User: The target is a DUF3630 family protein from Chitinophagaceae, possibly just one domain of it.

Target sequence: MQTKNGYPEVVLAAPCESSFFYTTADWLRHEIGISFCNKEKQQNSIYWKFYFGTGIIVLKYDPSTGISLCPAQFANATIEEKAAFKMLTDTMEKANVLIS

Starting antibody Fv: VH: QVQLVQSGAEVKKPGASVKVSCKASGYTFTNIGINWVRQATGQGLEWMGWMNPNKGFTGYAQKFQGRVTMTRNTSISTAYMELSSLRSEDTAVYYCARVYIEFRGRIIKYLDVWGQGTTVTVSS VL: QSVLTQPPSVSAAPGQKVTISCSGSSSLIEDGAVYWYQQLPGTAPKLLIYSDSNRPSGIPDRFSGSKSGTSATLGITGLQTGDEADYYCGTIPSDSDEAWVFGGGTKLTVL

This is the structural model for those sequences.
Amino acid sequence: MQTKNGYPEVVLAAPCESSFFYTTADWLRHEIGISFCNKEKQQNSIYWKFYFGTGIIVLKYDPSTGISLCPAQFANATIEEKAAFKMLTDTMEKANVLIS
Amino acid sequence: QVQLVQSGAEVKKPGASVKVSCKASGYTFTNIGINWVRQATGQGLEWMGWMNPNKGFTGYAQKFQGRVTMTRNTSISTAYMELSSLRSEDTAVYYCARVYIEFRGRIIKYLDVWGQGTTVTVSS
Amino acid sequence: QSVLTQPPSVSAAPGQKVTISCSGSSSLIEDGAVYWYQQLPGTAPKLLIYSDSNRPSGIPDRFSGSKSGTSATLGITGLQTGDEADYYCGTIPSDSDEAWVFGGGTKLTVL
């Protein structure tokens, strides 16, 4: 059973203060050129969504797991959404912002 | 070694425009964003906008929308800020500042190197 | 318009501690990244604190930053006459397309 591999996920930071989420979001706006279309905060977790190509992607923060990106529909992401996610992560890999 | 050198002081009449230059050295100009911040005499700092030198993307503070244009010439590693329809309230020192970005298990971002400032005086 | 509020001035004697406050909306401070800058007379601003409480290389640990709710604080211990300057808070806000918002500044006098 592959619960962890039900959808792609890319870690941008190990556990850190939430101020780094806002720095990361600002970087995405200014360097990648995205716009957030939905912003949610639940207790100590933050979920901001944006369009990229044909997909919707979420930037996630949790104090225990850090900052990550994944398709907004998680395991229910379409082929097109997974392709858009890969295009984004390929772009970010060239900018050397991904944790290996 | 990293340096931002700005053009000299300007005296302008109301209604004119001013274009301030900011020449970068000691790093790859196209990799790092430039911000413009001004400071009237005895006043605080006021963010005007940012410019991405690689693609030329800009974002302006709402106060300056329609009056400010931020551009660059990548062949000479120089950023420009042009402010039009000047009025006496625009009298200030204008700074360029680069955005430091570091990827150390997280994205670290701040304004690290500032130009020396360019005094623009608007008087009739 | 988003506003960050700082006291206009503070003062203390050499060797003492001072704090400088910065307050604003939740989107400016609580749900943002807070920065502190020092501006010595006649010079460009210099970064002291980034992302709430972090010091860049070369900034001594007598400068500290903290944040609680909608208030942020710069602490300076072991005051020196060379610390006499203007101090600005700045933020990357959560609800604005603007990259930076700055406070009005605080003049520190070392008596």
């Amino acid at each position: 059973m592959q619960t962890k591999n039900g959808y792609p996920e890319v870690v941008l930071a190990a556990p850190c203060e939430s101020s780094f989420f806002y720095t990361t979001a600002d970087w995405l706006r200014h360097e990648i050129g995205i716009s957030f279309c939905n912003k949610e905060k639940q207790q100590n977790s933050i979920y901001w969504k944006f369009y990229f190509g044909t997909g919707i992607i979420v930037l996630k923060y949790d104090p225990s797991t850090g900052i990550s990106l994944c398709p907004a529909q998680f395991a229910n992401a379409t082929i097109e959404e997974k392709a858009a996610f890969k295009m984004l992560t390929d772009t970010m890999e060239k900018a050397n912002v991904l944790i290996s | 070694q990293v340096q931002l050198v700005q053009s000299g002081a300007e005296v302008k009449k109301p209604g004119a425009s001013v274009k301030v230059s900011c020449k970068a050295s000691g790093y790859t100009f196209t990799n790092i964003g430039i911000n413009w911040v001004r400071q009237a005499t005895g006043q605080g700092l006021e963010w005007m906008g940012w410019m991405n030198p690689n693609k030329g993307f800009t974002g302006y503070a709402q106060k300056f929308q329609g009056r400010v244009t931020m551009t660059r010439n990548t062949s000479i590693s120089t950023a420009y800020m042009e402010l039009s329809s000047l009025r006496s309230e625009d009298t200030a020192v204008y700074y360029c500042a680069r955005v430091y970005i570091e990827f150390r298990g997280r994205i670290i971002k701040y304004l690290d190197v500032w130009g020396q400032g360019t005094t623009v005086t608007v008087s009739s | 318009q988003s506003v960050l509020t700082q006291p206009p001035s503070v003062s203390a004697a050499p060797g003492q501690k001072v704090t400088i406050s910065c307050s604003g909306s939740s989107s400016l401070i609580e749900d943002g990244a807070v920065y502190w800058y020092q501006q010595l007379p006649g010079t460009a601003p210099k970064l002291l604190i980034y992302s709430d409480s972090n010091r860049p290389s070369g900034i001594p640990d007598r400068f500290s930053g903290s944040k609680s709710g909608t208030s942020a604080t710069l602490g300076i211990t072991g005051l020196q006459t060379g610390d006499e300057a203007d101090y600005y808070c700045g933020t990357i806000p959560s609800d604005s397309d603007e990259a930076w918002v700055f406070g009005g500044g605080t003049k520190l006098t070392v008596l």

Which site is involved?

Model: A mostly helical surface running from target Ser19 to Ile32, flanked by loop residues such as Val97 and the strand residues Lys39, Lys41 and Trp48. Numbering is sequential along each chain, including VH and VL. All structures and binding outcomes here are computer predictions, not measurements.

User: What happens with asparagine in place of VH Phe103 and glutamate in place of VL Gly32?

Model: Phe103 rests against target Trp27, Asn96 and Val97, while Gly32 grazes target Ser19 and Tyr22. The mutant is predicted to destabilize the complex severely. No reliable pose emerges, so lost aromatic packing and crowding by the glutamate both remain possible causes.

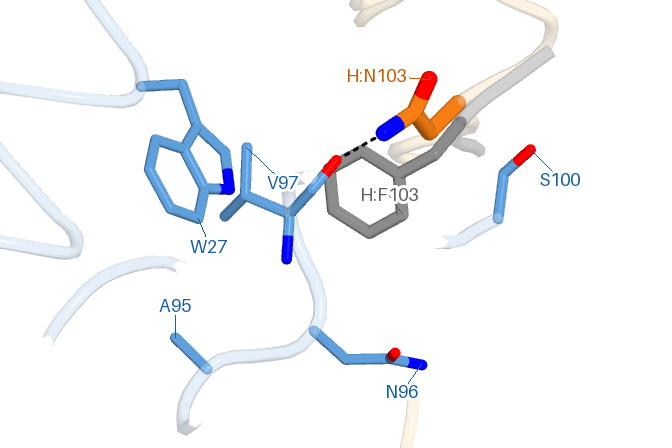
Asparagine in place of VH Phe103 near target Trp27, Asn96 and Val97, with the old side chain gray, the new one orange and target residues blue. Dashes in these pictures mark polar contacts in a single prediction; only those that persist from model to model count as bonds in the text.

User: And lysine in place of VL Asp31?

Model: Asp31 forms a salt bridge with target Lys41 and leans on target Tyr22. The predicted loss is large, with no dependable binding geometry. Reversing the charge probably turns attraction to Lys41 into repulsion.

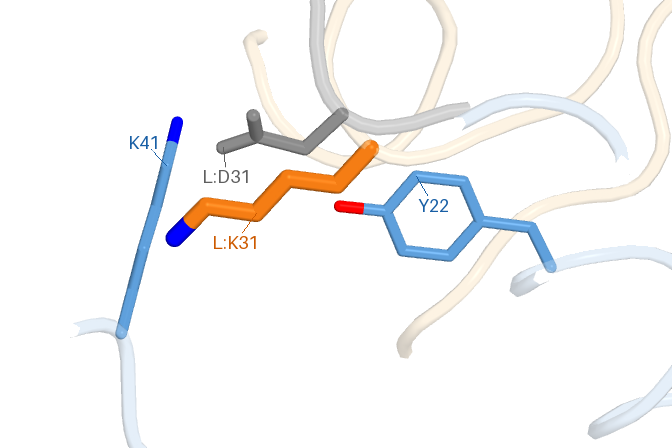
Lysine in place of VL Asp31, with target Tyr22 and Lys41.

User: What about proline in place of VH Gly105 with asparagine in place of VL Tyr50?

Model: Gly105 lightly touches target Leu12, Ala13, Ala14 and Ile99, and the framework residue Tyr50 brushes target Phe20. The predicted effect is negative. Proline keeps those light contacts except Ile99, while asparagine has no stable partner. VH Ile107 trades target Val97 for Thr23, and VH Ile108 picks up Phe20. This suggests a shifted CDR-H3, though either replacement could be responsible.

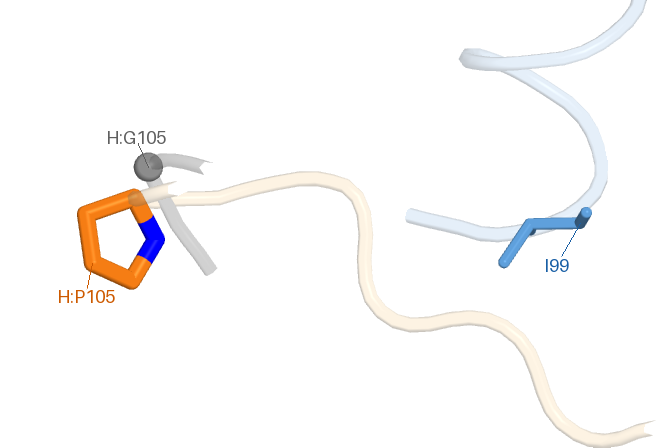
Proline in place of VH Gly105, with target Ile99.

User: How does serine in place of VL Asp52 fare?

Model: Asp52 only skims target Ser19. The replacement is predicted to destabilize the complex. Serine makes no lasting contact, and although VL Asp31 gains a hydrogen bond to target Ser18, packing is lost at target Ser19, Asp26 and Trp27. The aspartate may help position the surrounding loops.

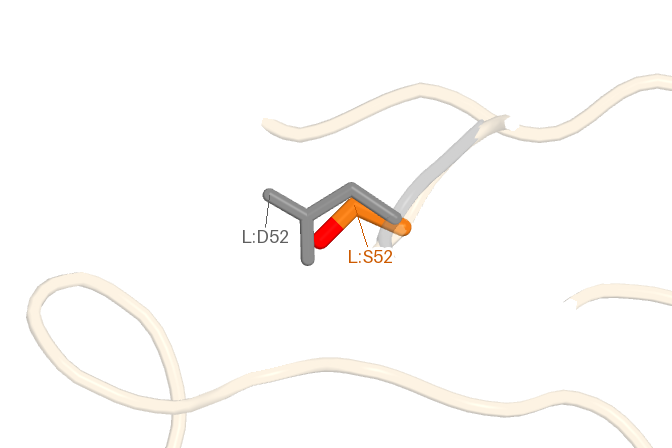
Serine in place of VL Asp52, with the old binder overlaid on the new pose and no target residue near enough to draw.

User: What about threonine in place of VH Gly33 and leucine in place of VH Lys109?

Model: Gly33 has no consistent contact. Lys109 lies against target Asp26, forms a salt bridge with it and hydrogen-bonds to target His30. This is a predicted gain, and the mutant becomes the best design so far. Thr33 hydrogen-bonds to target Glu31, and Leu109 meets target Trp27. Together these seem to outweigh the lysine's interactions, but their separate contributions are unknown.

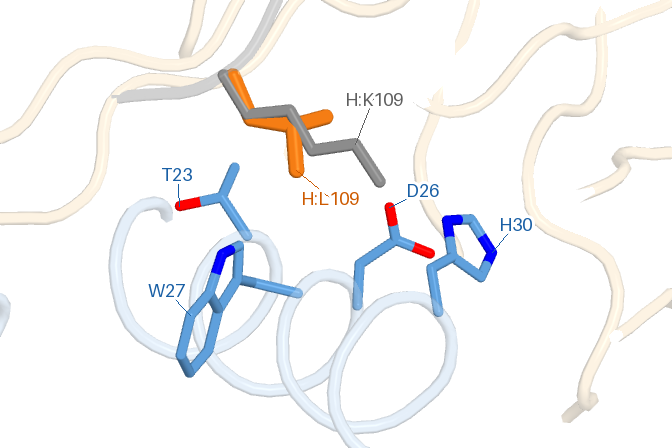
Leucine in place of VH Lys109, with target Thr23, Asp26, Trp27 and His30.

User: On that design, what does leucine in place of VH Asn52 do?

Model: Here Asn52 hydrogen-bonds to the backbone of target His30. The result is a predicted loss. Leucine settles against target Glu31 but cannot make that bond, so a polar side chain appears to suit this spot better.

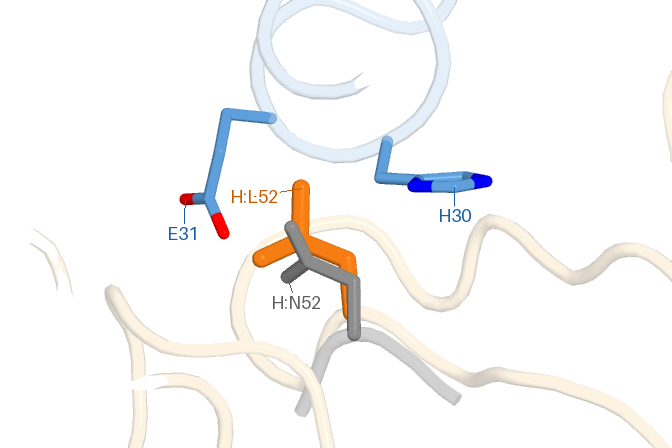
Leucine in place of VH Asn52, with target His30 and Glu31.

User: And leucine in place of VH Phe103 with tyrosine in place of VL Gly32?

Model: Phe103 now contacts target Trp27 and Val97, and Gly32 still grazes target Ser19 and Tyr22. The predicted effect is strongly negative, leaving no trustworthy pose. Leucine may cover the hydrophobic patch poorly, or tyrosine may not fit where glycine does.

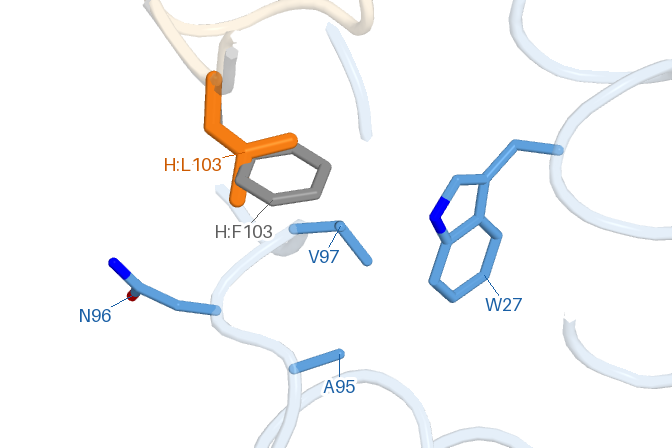
Leucine in place of VH Phe103, with target Trp27, Ala95, Asn96 and Val97.

User: What comes of asparagine in place of VL Asp95?

Model: Asp95 makes only glancing contact with target Lys39. The replacement is predicted to stabilize the complex and is carried forward. Asparagine touches Lys39 just as lightly, while VH Thr33 gains a hydrogen bond to target His30 and VH Trp50 reaches target Arg29. The local contacts do not explain the gain, though a small shift of the whole Fv might.

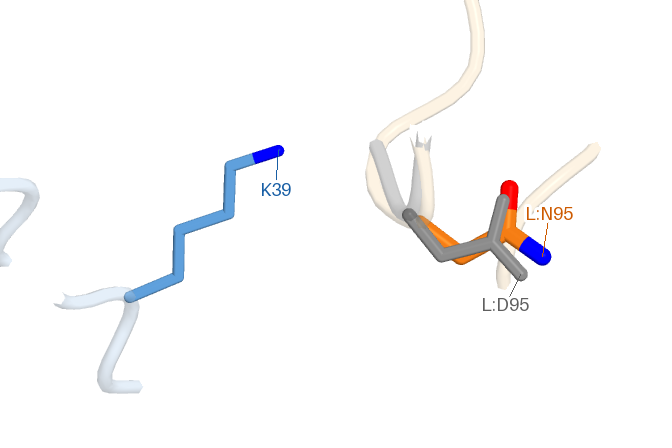
Asparagine in place of VL Asp95, with target Lys39.

User: How about valine in place of VH Ile101?

Model: Ile101 sits against target Trp27 and Glu31. The predicted effect is positive, so valine joins the best design so far. It keeps Trp27 and releases Glu31, and VL Tyr35 now packs against target Thr23. Removing one carbon beside a charged residue may let the surfaces fit more closely.

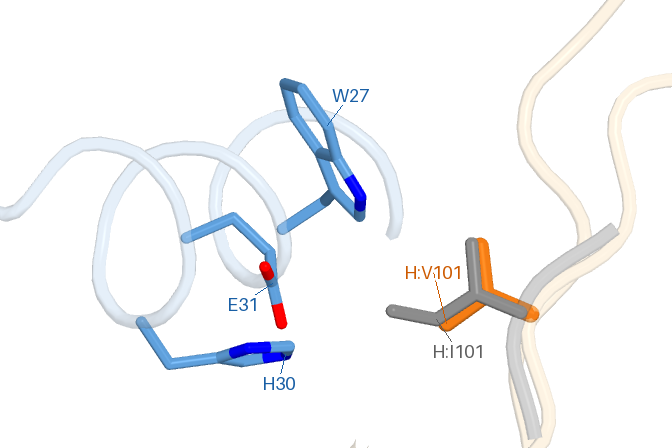
Valine in place of VH Ile101, with target Trp27, His30 and Glu31.

User: What about glycine in place of VL Ala33 and isoleucine in place of VL Asn95?

Model: Ala33 rests on target Ser19, and Asn95 brushes target Lys39. The pair brings a large predicted loss. Glycine only skims target Ser19 and Tyr22, and isoleucine stays marginal at Lys39. VL Asp31 gains contacts with Tyr22, but target Thr23 loses its hydrogen bond to VH Ile107 and its packing with VL Tyr35 and Ile92, taking a hydrogen bond from Tyr35 instead. A looser fit on the helix is plausible, from either replacement.

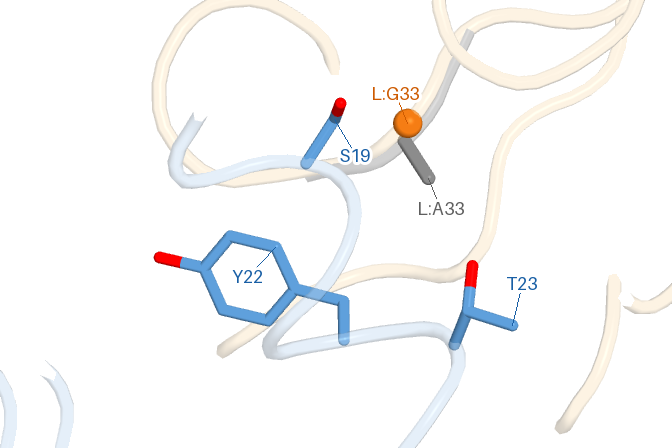
Glycine in place of VL Ala33, with target Ser19, Tyr22 and Thr23.

User: And lysine in place of VH Ile107 with asparagine in place of VL Glu98?

Model: Ile107 nestles against target Thr24 and Trp27 and makes a backbone hydrogen bond to target Thr23. Glu98 has no regular partner on the target. This mutant is predicted to destabilize the complex greatly, and its pose is unresolved. A charge at a hydrophobic contact is the likelier cause, though it is not tested alone.

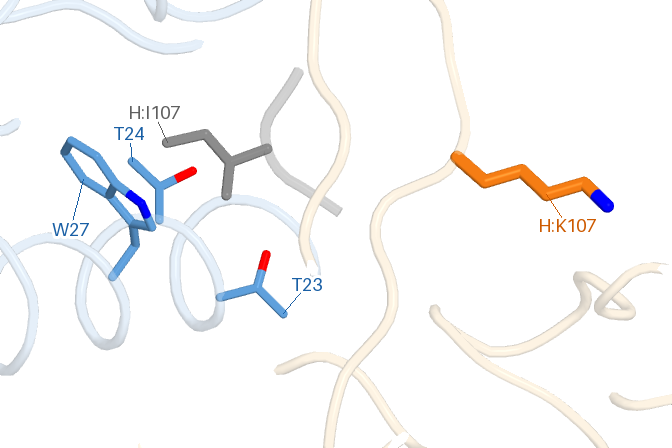
Lysine in place of VH Ile107, overlaid on the earlier design's pose, with target Thr23, Thr24 and Trp27.

User: What if lysine in place of VH Ile107 comes with glycine in place of VH Arg106?

Model: Arg106 lies against target Phe20, and Ile107 holds the helix as before. Again the predicted loss is large. Lysine finds no steady contact, glycine bonds backbone to backbone with target Ala14, and VH Phe103 picks up target Leu12 and Thr24. Contacts with target Arg29 and His30 are lost, suggesting a displaced binder. Both mutants carrying this lysine fare badly, which casts suspicion on it without isolating it.

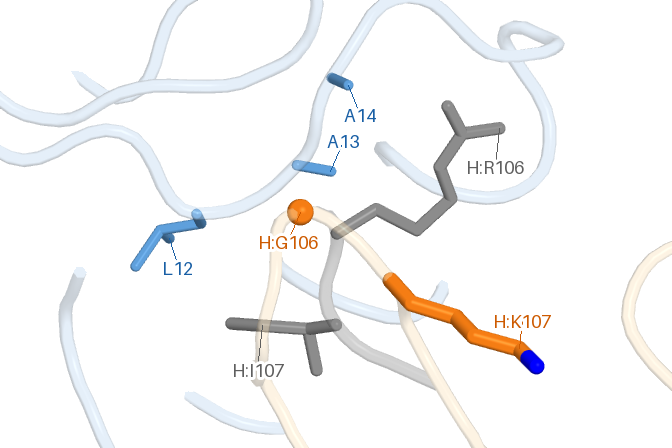
Glycine in place of VH Arg106 and lysine in place of VH Ile107, with the old binder overlaid on the new pose near target Leu12, Ala13 and Ala14.

User: What about isoleucine in place of VH Val101 and serine in place of VL Asp97?

Model: Val101 contacts target Trp27, and Asp97 just reaches target Arg29 and Lys39. The predicted effect is strongly negative. Isoleucine regains target Glu31, VL Tyr35 loses its packing with target Thr23, and serine has no lasting contact. Undoing the favorable valine probably explains part of this, and losing a negative charge near two basic residues may add to it.

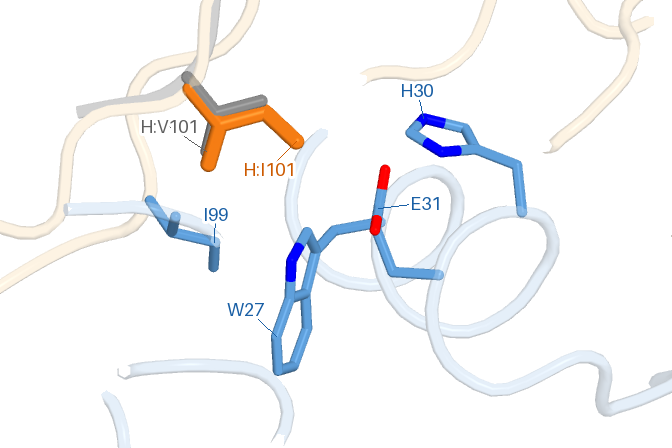
Isoleucine in place of VH Val101, with target Trp27, His30, Glu31 and Ile99.

User: And phenylalanine in place of VL Tyr50?

Model: Tyr50 brushes target Phe20. Predicted binding is essentially unchanged, and the best design so far keeps tyrosine. Phenylalanine makes no persistent contact, so the hydroxyl seems to matter little.

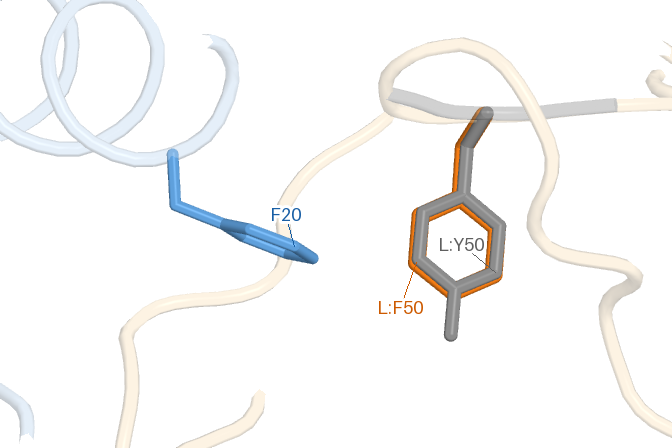
Phenylalanine in place of VL Tyr50, with target Phe20.

User: What does valine in place of VL Gly32 do?

Model: Gly32 lies just within reach of target Ser19 and Tyr22. Valine is predicted to destabilize the complex sharply. It presses on Tyr22, but VL Ala33 loses its packing with Ser19, and hydrogen bonds from VH Thr33 to target His30 and VH Ile107 to target Thr23 disappear. The position probably needs glycine's small size or backbone freedom, which also fits the glutamate and tyrosine mutants.

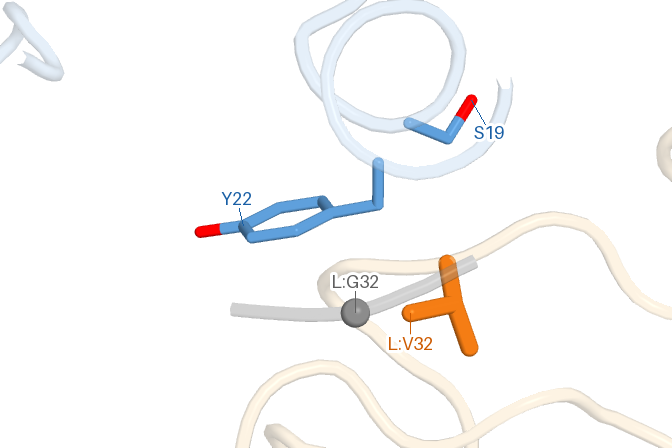
Valine in place of VL Gly32, with target Ser19 and Tyr22.

User: How about aspartate in place of VL Ile92?

Model: Ile92 packs against target Tyr22, Thr23 and Asp26. A large predicted loss follows. Aspartate puts a negative charge beside Asp26, so repulsion probably compounds the missing hydrophobic contact. VL Tyr35 also stops packing against Thr23, and VH Thr33 loses its bond to target His30.

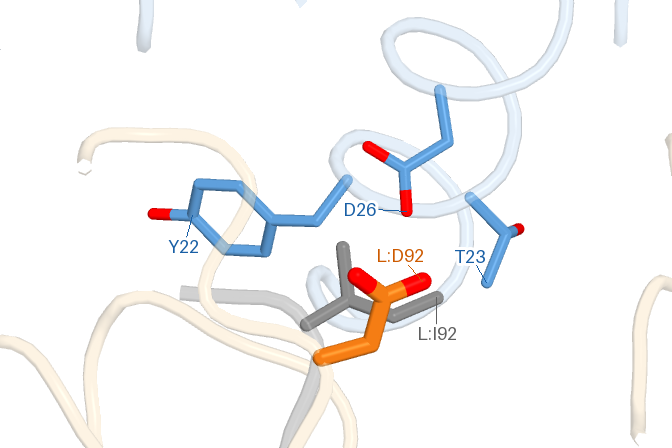
Aspartate in place of VL Ile92, with target Tyr22, Thr23 and Asp26.

User: And proline in place of VH Leu109?

Model: In the best design so far, Leu109 only grazes target Thr23, Asp26 and His30. The predicted effect is heavily negative. Proline packs against Thr23, VH Trp50 replaces VH Thr33 in hydrogen-bonding to His30, and VH Arg106 and Ile108 gain target Cys16 and Phe20, respectively. These contacts do not explain the loss, but proline's rigid backbone may distort CDR-H3.

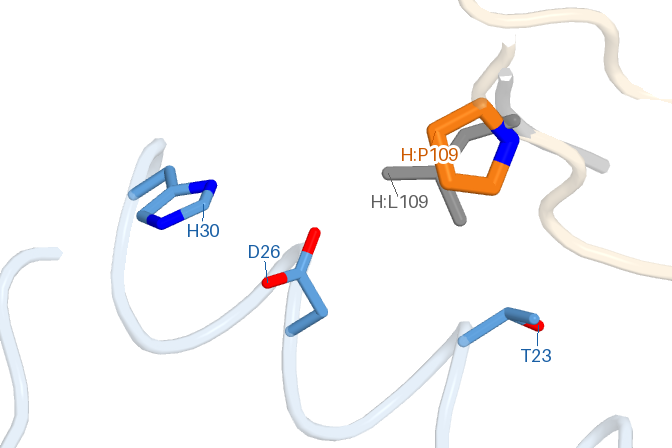
Proline in place of VH Leu109, with target Thr23, Asp26 and His30.

User: Which design is best overall, and what does this target want?

Model: The best carries VH Thr33, Val101 and Leu109 with VL Asn95. It shows a large predicted gain over the start, with a confidently modelled interface.

Its sequence: VH: QVQLVQSGAEVKKPGASVKVSCKASGYTFTNITINWVRQATGQGLEWMGWMNPNKGFTGYAQKFQGRVTMTRNTSISTAYMELSSLRSEDTAVYYCARVYVEFRGRIILYLDVWGQGTTVTVSS VL: QSVLTQPPSVSAAPGQKVTISCSGSSSLIEDGAVYWYQQLPGTAPKLLIYSDSNRPSGIPDRFSGSKSGTSATLGITGLQTGDEADYYCGTIPSNSDEAWVFGGGTKLTVL

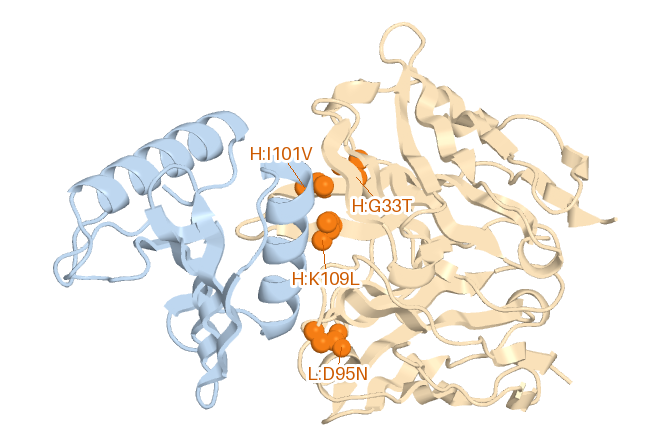
The whole final complex, with the target pale blue, the binder pale orange and side chains that differ from the start as orange spheres.

The predictions favor hydrophobic cover along the target's helix and beside it: VH Val101 and Ile107 on Trp27, VH Phe103 on Val97, and VL Ile92 across Tyr22, Thr23 and Asp26. Valine suits VH 101 better than isoleucine, while the evidence for Phe103, Ile107 and Leu109 comes largely from paired replacements. VL Ala33 on target Ser19, VH Arg106 on target Phe20 and VL Tyr35 on target Thr23 extend the packing.

Around this core they favor matched polar groups: VH Thr33 hydrogen-bonding to target His30 and Glu31, VH Asn52 to the His30 backbone, and acidic VL Asp31 paired with target Lys41. At VL 95, neutral asparagine is preferred to aspartate.

They argue against like charges facing target Lys41 or Asp26, added bulk at VL Gly32, proline at VH 109, serine at VL 52 and probably lysine at VH 107. Even a residue that hardly meets the target can matter greatly to predicted binding.